# Nanobody design against a DUF386 protein

This site on the DUF386 domain-containing protein from Chitinophagaceae posed a problem of mixed chemistry. Aromatic and aliphatic side chains lay beside charged ones and a strand with backbone groups available for hydrogen bonding. A binder had to cover the nonpolar surface without leaving polar groups stranded. All structures and binding changes described here were computed, and none was confirmed by measurement.

Target sequence: MIIDHLSHCERWFHLGPLFEKAFRYLQETDWQNLESGKYAIEGDRLFAIVQEYETKDAAGEQMESHRTYTDIQYLISGSEQMGLSIAADQTITRPYNPEDDYQLYGNSPDNFVQFHPGMFAVFYPTDLHAPCLHPQEQPVKVKKVVIKVMND

Starting nanobody: QVQLVESGGGSVQPGESLRLSCQASGRSVSNLAMAWYRQAPGKQRELVARITLGGLQKYGDSAWGRFTISRDNTRNTVYLQMTSLNVEDTAVYYCNGGDSDNPRAENREEYWGRGTQVTVSS

Predicted complex (target, then binder):
Amino acid sequence: MIIDHLSHCERWFHLGPLFEKAFRYLQETDWQNLESGKYAIEGDRLFAIVQEYETKDAAGEQMESHRTYTDIQYLISGSEQMGLSIAADQTITRPYNPEDDYQLYGNSPDNFVQFHPGMFAVFYPTDLHAPCLHPQEQPVKVKKVVIKVMND
Amino acid sequence: QVQLVESGGGSVQPGESLRLSCQASGRSVSNLAMAWYRQAPGKQRELVARITLGGLQKYGDSAWGRFTISRDNTRNTVYLQMTSLNVEDTAVYYCNGGDSDNPRAENREEYWGRGTQVTVSS
Repeated sequence: MIIDHLSHCERWFHLGPLFEKAFRYLQETDWQNLESGKYAIEGDRLFAIVQEYETKDAAGEQMESHRTYTDIQYLISGSEQMGLSIAADQTITRPYNPEDDYQLYGNSPDNFVQFHPGMFAVFYPTDLHAPCLHPQEQPVKVKKVVIKVMND
Repeated sequence: QVQLVESGGGSVQPGESLRLSCQASGRSVSNLAMAWYRQAPGKQRELVARITLGGLQKYGDSAWGRFTISRDNTRNTVYLQMTSLNVEDTAVYYCNGGDSDNPRAENREEYWGRGTQVTVSS
């Protein structure tokens, strides 16, 4: 799990050529100007999902994980809280779905982290996350890009 | 004056491939968000593929995994490589260019080609 600001992303280029390409796209793209939707960068090996939503209450939200892709989640505007855990002995509530590349867990997150514009998180397959939570009692409008980096 | 000229349309059988070309003049394709739209008889014009100024590629629902948009700055041309074609892909395909990656941007300059026919039939 990595949590950092985009201004420091070059220290992470060593993670691999797809990660370097992803971070360079994050640096060079005007994400605020793009419509929501799915954008290919390198076929199905590297793509971006531009999302706009309002944050939601943490109550009843489940942590998720992915297997085929590692996530780079970058906050364009707004703010959100993410619930986080490292995979260990959590209870699976929805088994892995290979078509949508996700699994769900019933446990409460071990930690919560506040995200602001310019921050990103890298979620490997073992990094359980519940994103899109509101940092206060009120919903916040968020624009975010999720870059999907295909695992080896 | 910006002009967009499509070529490469024609008749093919289901499962075959075609490559459409859109040659631009009067402006570089590197400075335009380029797109392919299509319109089947009796249907609304729909997005097939878009390539942003930075090279991000957006596809319509039916195009993902089958079609690829690409840009060749040396030839000032944008391509649409279509594979696994079916009869529902039959349409006039239009090249589009604009000066913003947001197609709904206020005061966006926008250019259209005259279209090229693609027909998929047994």

Numbering runs sequentially along each chain rather than following an antibody scheme. Every residue named below with a number under 50 belongs to the target, and the rest belong to the binder.

In the starting model, the binder's CDR2 lay along a target strand. L56 rested against Y25, W31, Y39 and I41, and Q57 made a backbone hydrogen bond with A40. K58 formed a salt bridge with E35, hydrogen-bonded to the S36 backbone and leaned on Y39. Framework W64 covered K38, A40 and F47. In CDR3, D101 touched L34, P103 lay against E35, and R104 paired with the E35 charge.

## CDR2 and the aromatic patch

Round 1 introduced G54->S/L56->R, and the variant underperformed the starting design by a wide margin in silico. No reliable pose emerged. Binder G54 had only grazed target Y25, whereas L56 had sat among Y25, W31, Y39 and I41. Burying a charge there was probably costly, although the serine may have contributed.

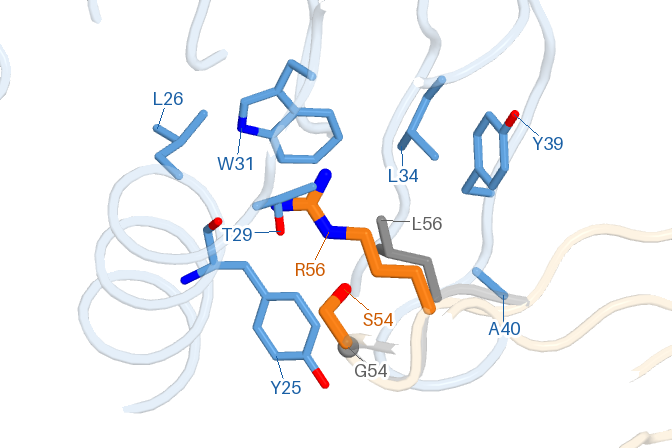
L56->R/G54->S laid onto the earlier pose near target Y25, W31 and Y39, with old side chains gray, new ones orange and target residues blue. These views use one predicted model apiece and draw its polar contacts as dashes; only those that persist from model to model count as bonds in the text.

With L56->F/N102->R in round 2, the modelled interface deteriorated sharply and the binder could not be placed with confidence. Phenylalanine kept position 56 nonpolar, but its rigid ring may have been too bulky for the leucine's space. CDR3 N102, which had brushed target N33 and E35, changed too, so the cause remained open.

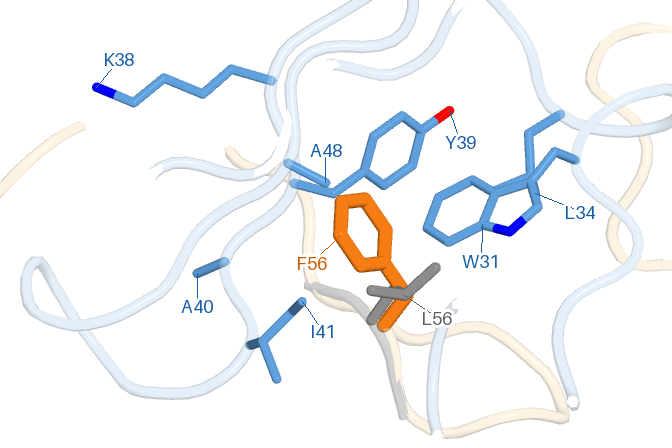
L56->F laid onto the earlier pose beside target W31, L34, Y39 and I41.

Round 3 combined Y59->R/D101->Y and fell far behind in silico, without a dependable pose. Binder Y59 had lightly touched target K38 and A40, and D101 had rested on L34. Arginine near K38 could have been repelled, but its effect could not be separated from that of the larger residue at 101.

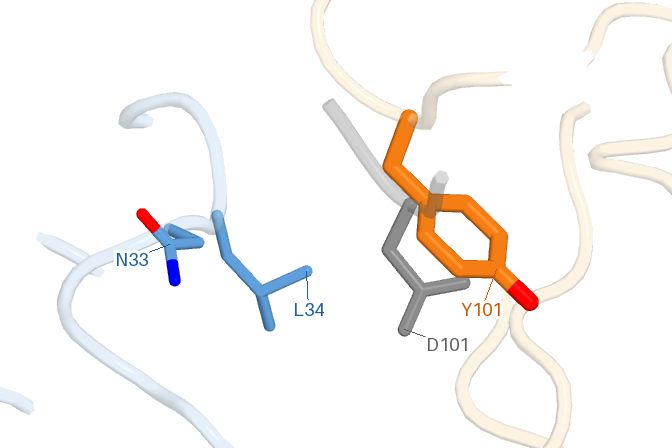
D101->Y beside target N33 and L34.

Y59->D, alone in round 4, also underperformed heavily in silico and left the pose uncertain. An acid might have seemed a natural partner for target K38. The result suggested instead that this CDR2 position needed a longer, less polar side chain, though the tyrosine's faint contacts did not explain so large a loss.

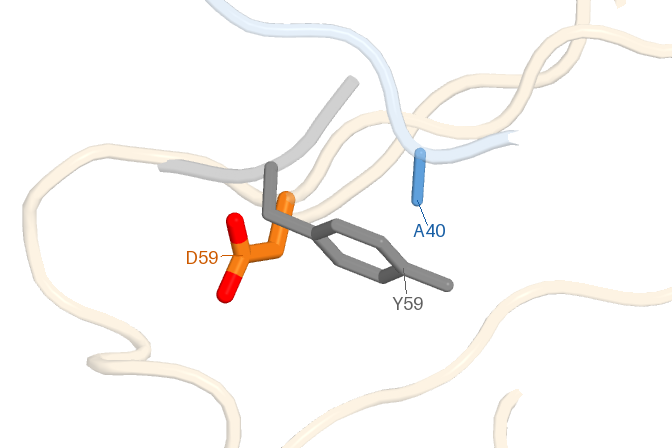
Y59->D laid onto the earlier pose near target A40.

## The CDR3 rim and the strand edge

Round 5 made N102->G, and the modelled interface deteriorated. The asparagine had skimmed target N33 and E35, while glycine kept only a faint touch on N33. Removing the side chain may also have loosened CDR3.

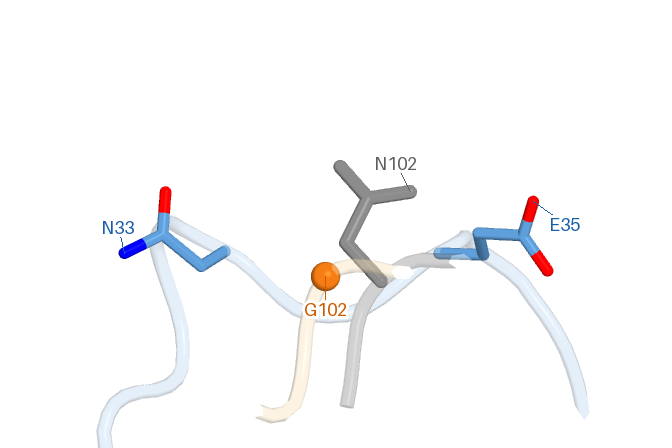
N102->G near target N33 and E35.

In round 6, Q57->T underperformed badly in silico. The model no longer settled on a pose. Binder Q57 had held target A40 through its backbone, a bond that threonine could in principle also make, so the contacts did not account for the result.

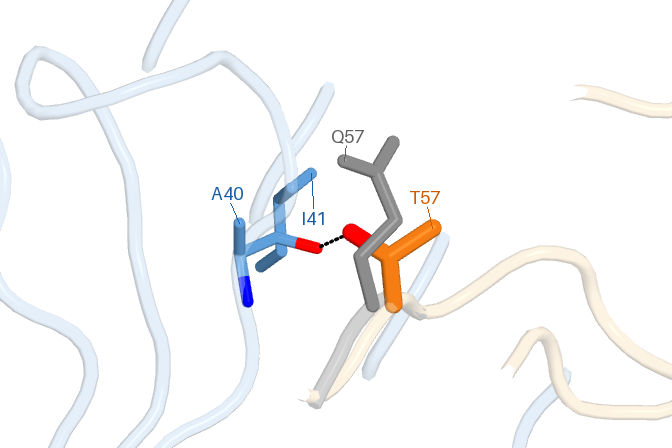
Q57->T beside target A40 and I41.

N102->V followed in round 7, with a large deterioration of the modelled interface and no trustworthy pose. Valine offered no side-chain hydrogen bonding to target N33 or E35, and its branching may have strained the loop. Either could have made it a poorer fit than asparagine.

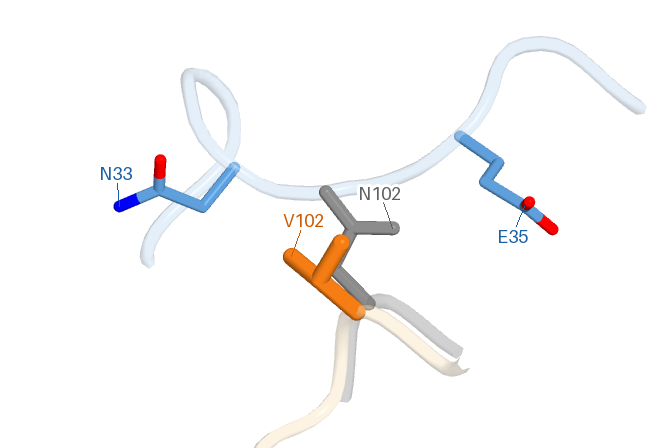
N102->V near target N33 and E35.

Round 8 tested R104->H, which performed about level with the starting design in silico. The CDR3 salt bridge to target E35 became a hydrogen bond, and binder R50 picked up a salt bridge to the same glutamate. That exchange may have offset any loss. The change was not kept.

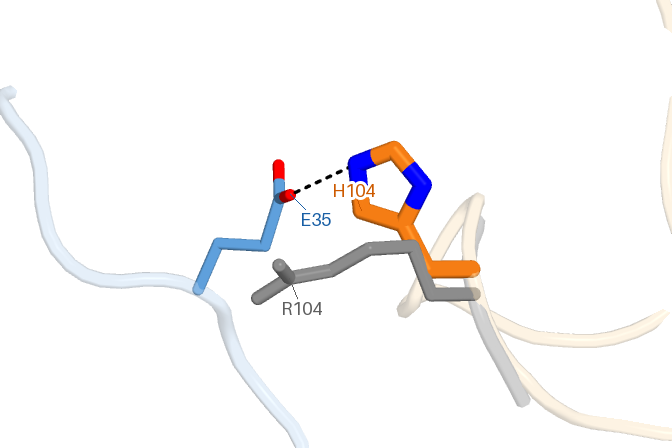
R104->H beside target E35.

For Q57->R/Y59->Q in round 9, the modelled interface deteriorated severely. Without a credible pose, neither the backbone bond from 57 to target A40 nor the light contacts of 59 could be followed. The new charge or the replacement of a ring by an amide could have been responsible.

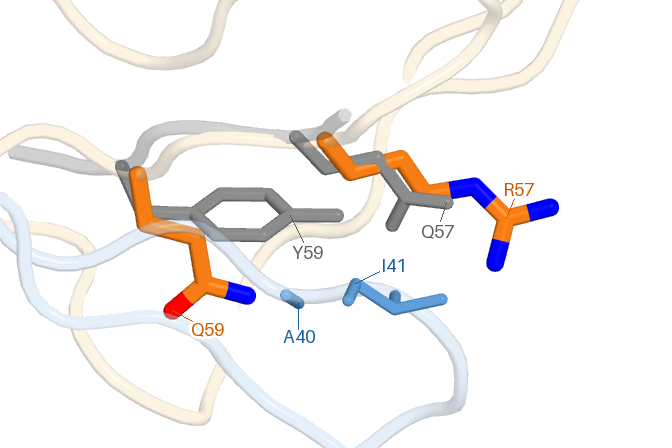
Q57->R/Y59->Q laid onto the earlier pose near target A40 and I41.

Round 10 brought Y59->M, which outperformed the starting design in silico. Methionine barely reached target K38 and lost the tyrosine's faint contact with A40. The gains came elsewhere: binder R50 formed a salt bridge with E35, and W64 settled against Y39. A flexible, nonpolar side chain may have let its neighbours seat better. This variant became the best design so far, and M59 was carried forward.

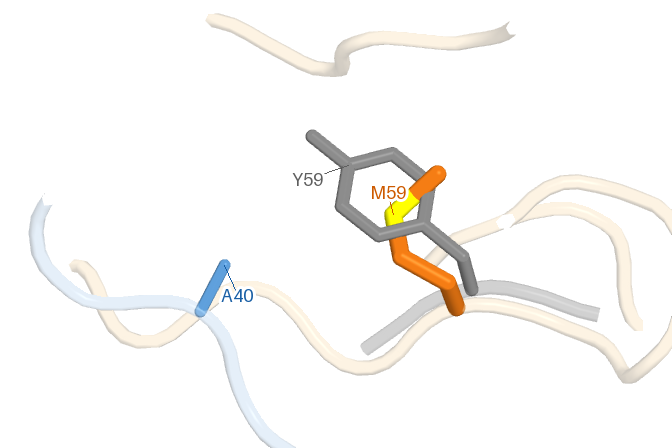
Y59->M near target A40.

## CDR3 beside the target's N33

Round 11 applied S100->G/N102->G, and the modelled interface deteriorated greatly. In the best design so far, binder S100 had grazed target N33 and N102 had rested against it. Neither glycine held a steady contact, and D101 came away from L34. The loop had probably become too flexible.

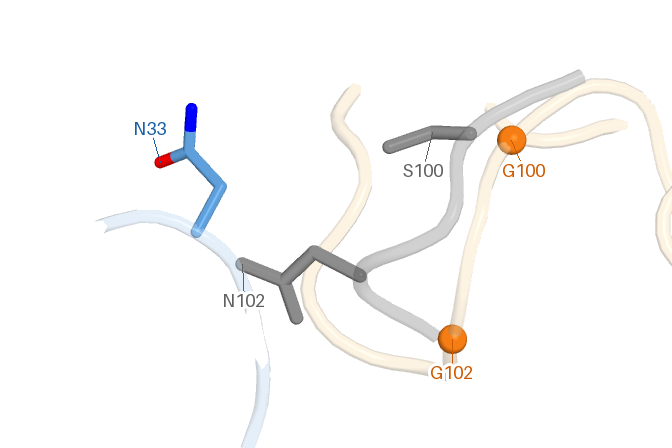
S100->G/N102->G near target N33.

N102->D, in round 12, underperformed the best design so far in silico. Firm contact with target N33 dwindled to a graze. Aspartate is nearly the same shape as asparagine, which pointed to its negative charge near target E35, or the missing hydrogen-bond donor, as the likely cause.

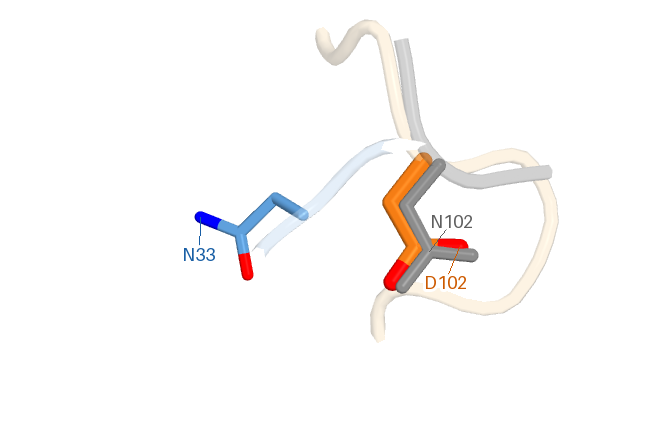
N102->D beside target N33.

## Around the target's Y25, E35 and Y39

Round 13 paired T52->K/Q57->L and lost much ground in silico, yielding no reliable pose. CDR2 T52 had just reached target L34 and Y39, nonpolar neighbours that would be expected to suit lysine poorly. Leucine at 57, the position bonded to A40, was not tested separately.

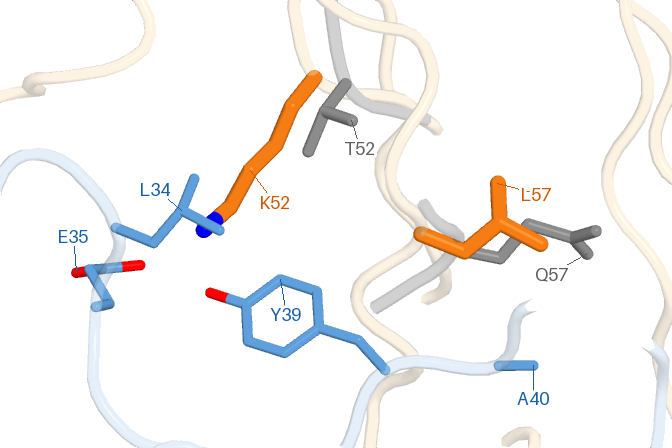
T52->K/Q57->L laid onto the earlier pose near target L34, E35, Y39 and A40.

Under G54->I/N102->S in round 14, the modelled interface deteriorated steeply. Yet isoleucine lay against target Y25, E28 and T29, where glycine had only brushed Y25. Binder L56 also reached T29, and serine kept the contact with N33. The contacts did not explain the loss, and more packing alone did not ensure a better prediction.

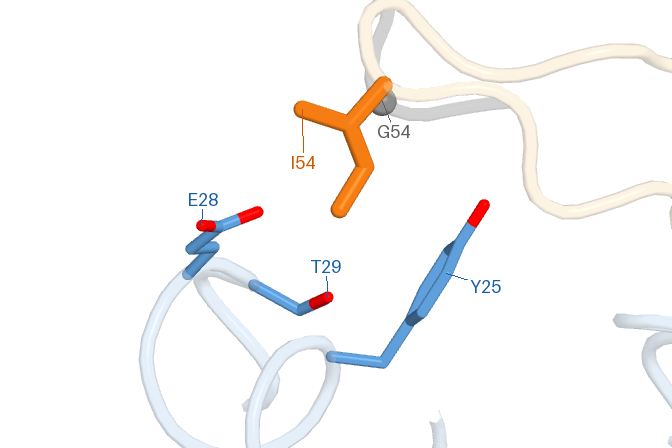
G54->I beside target Y25, E28 and T29.

Round 15 made R104->A and left the modelled interface essentially unchanged. By then the arginine barely reached target E35, which was paired with binder R50. Alanine made no lasting contact, while S100 gained a hydrogen bond to N33. As with histidine, the arginine appeared dispensable, but the change was not adopted.

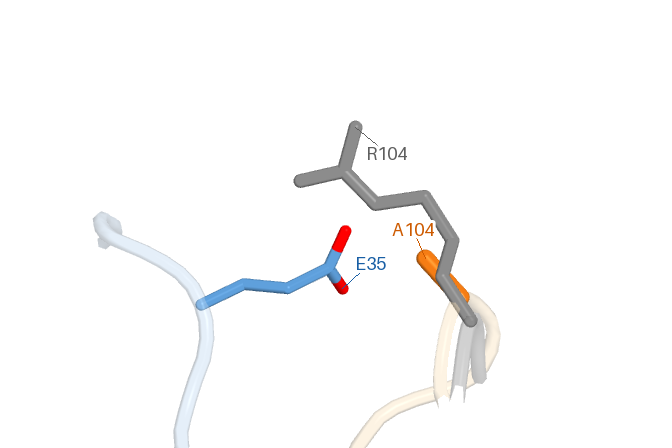
R104->A near target E35.

In round 16, G54->L/K58->L outperformed the best design so far in silico. Where glycine had grazed target Y25, L54 rested on the helical E28 and neighbouring T29. L58 gave up the lysine's salt bridge to E35 and hydrogen bond to S36, lying instead against E35, G37 and Y39. Binder N102 gained a hydrogen bond to N33. With R50 available to E35, nonpolar coverage may have been worth more than the lysine's charge. Both changes were carried forward, although their contributions were not separated.

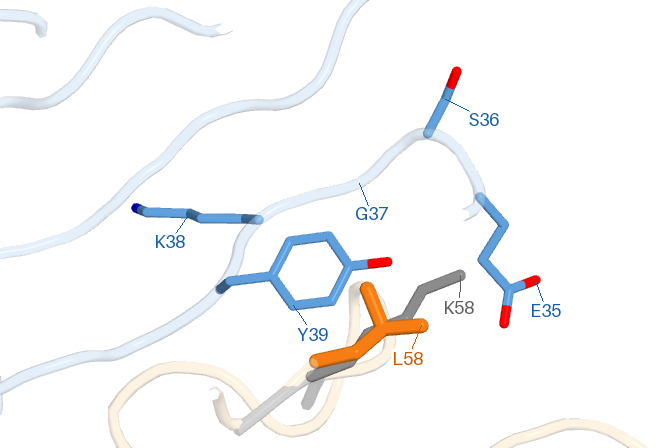
K58->L beside target E35, S36, G37, K38 and Y39.

Round 17 tried Q57->T/L58->S, and the variant underperformed drastically in silico, with no settled pose. Serine was probably too small and polar to replace the leucine over target G37 and Y39. However, threonine at 57, opposite A40, had been damaging on its own and might have sufficed here.

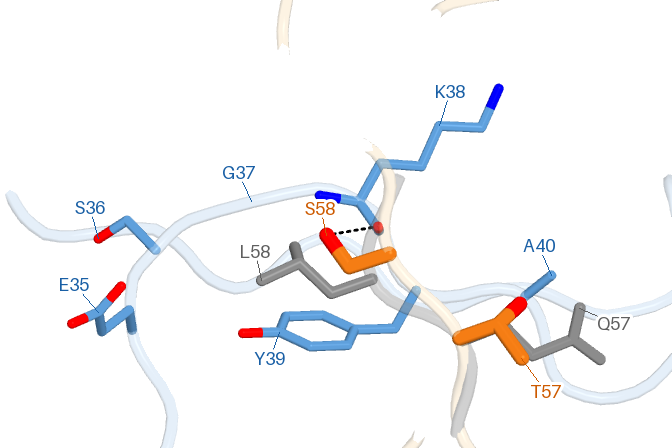
Q57->T/L58->S along target G37, K38, Y39 and A40.

With T52->L/Q57->V in round 18, the modelled interface improved. L52 pressed against target L34 and Y39, which threonine had hardly reached, and V57 retained the backbone bond to A40. Binder D101 lost its contact with L34. Valine and threonine have similar shapes, so branching alone was unlikely to explain the earlier losses at 57. Valine may have suited the strand better, or L52 may have supplied the gain. Both changes were kept.

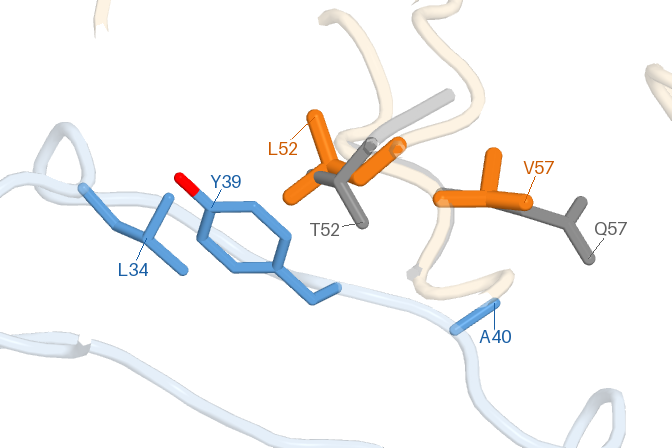
T52->L/Q57->V near target L34, Y39 and A40.

## The resulting interface

The round 18 design was the best overall, carrying T52->L/G54->L/Q57->V/K58->L/Y59->M. It far outperformed the starting nanobody in silico, and its interface was predicted with confidence.

Final sequence: QVQLVESGGGSVQPGESLRLSCQASGRSVSNLAMAWYRQAPGKQRELVARILLLGLVLMGDSAWGRFTISRDNTRNTVYLQMTSLNVEDTAVYYCNGGDSDNPRAENREEYWGRGTQVTVSS

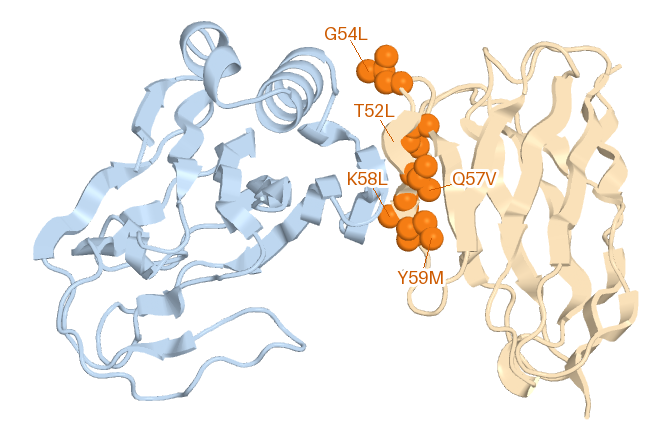
The final complex, with the target pale blue, the binder pale orange and the side chains that differ from the start as orange spheres.

## What the predictions favored

The predictions favored a largely nonpolar CDR2 gathered around target Y39. Binder L56 lay against Y25, T29, W31, Y39 and I41, with L52 over L34 and Y39, and L58 over G37 and Y39. L54 touched E28 and hydrogen-bonded through its backbone to Y25. The leucines at 52, 54 and 58 each arrived with another change, so the evidence supported them as combinations.

Along the target strand, the favored arrangement used backbone hydrogen bonds from V57 to A40 and from M59 to K38. Methionine at 59 was the only change that helped in isolation. Framework W64 covered K38, A40 and F47 and hydrogen-bonded to D44.

At the polar rim, the models favored a positive partner for target E35, supplied by binder R50 with P103 alongside, and a neutral asparagine at 102 against N33. Position 104 tolerated histidine or alanine.

The predictions argued against threonine at 57, aspartate at 59, and glycine, valine or aspartate at 102. Paired changes gave less certain grounds for avoiding charge at 52, 56 or 57, an aromatic ring at 56, and further glycine in CDR3.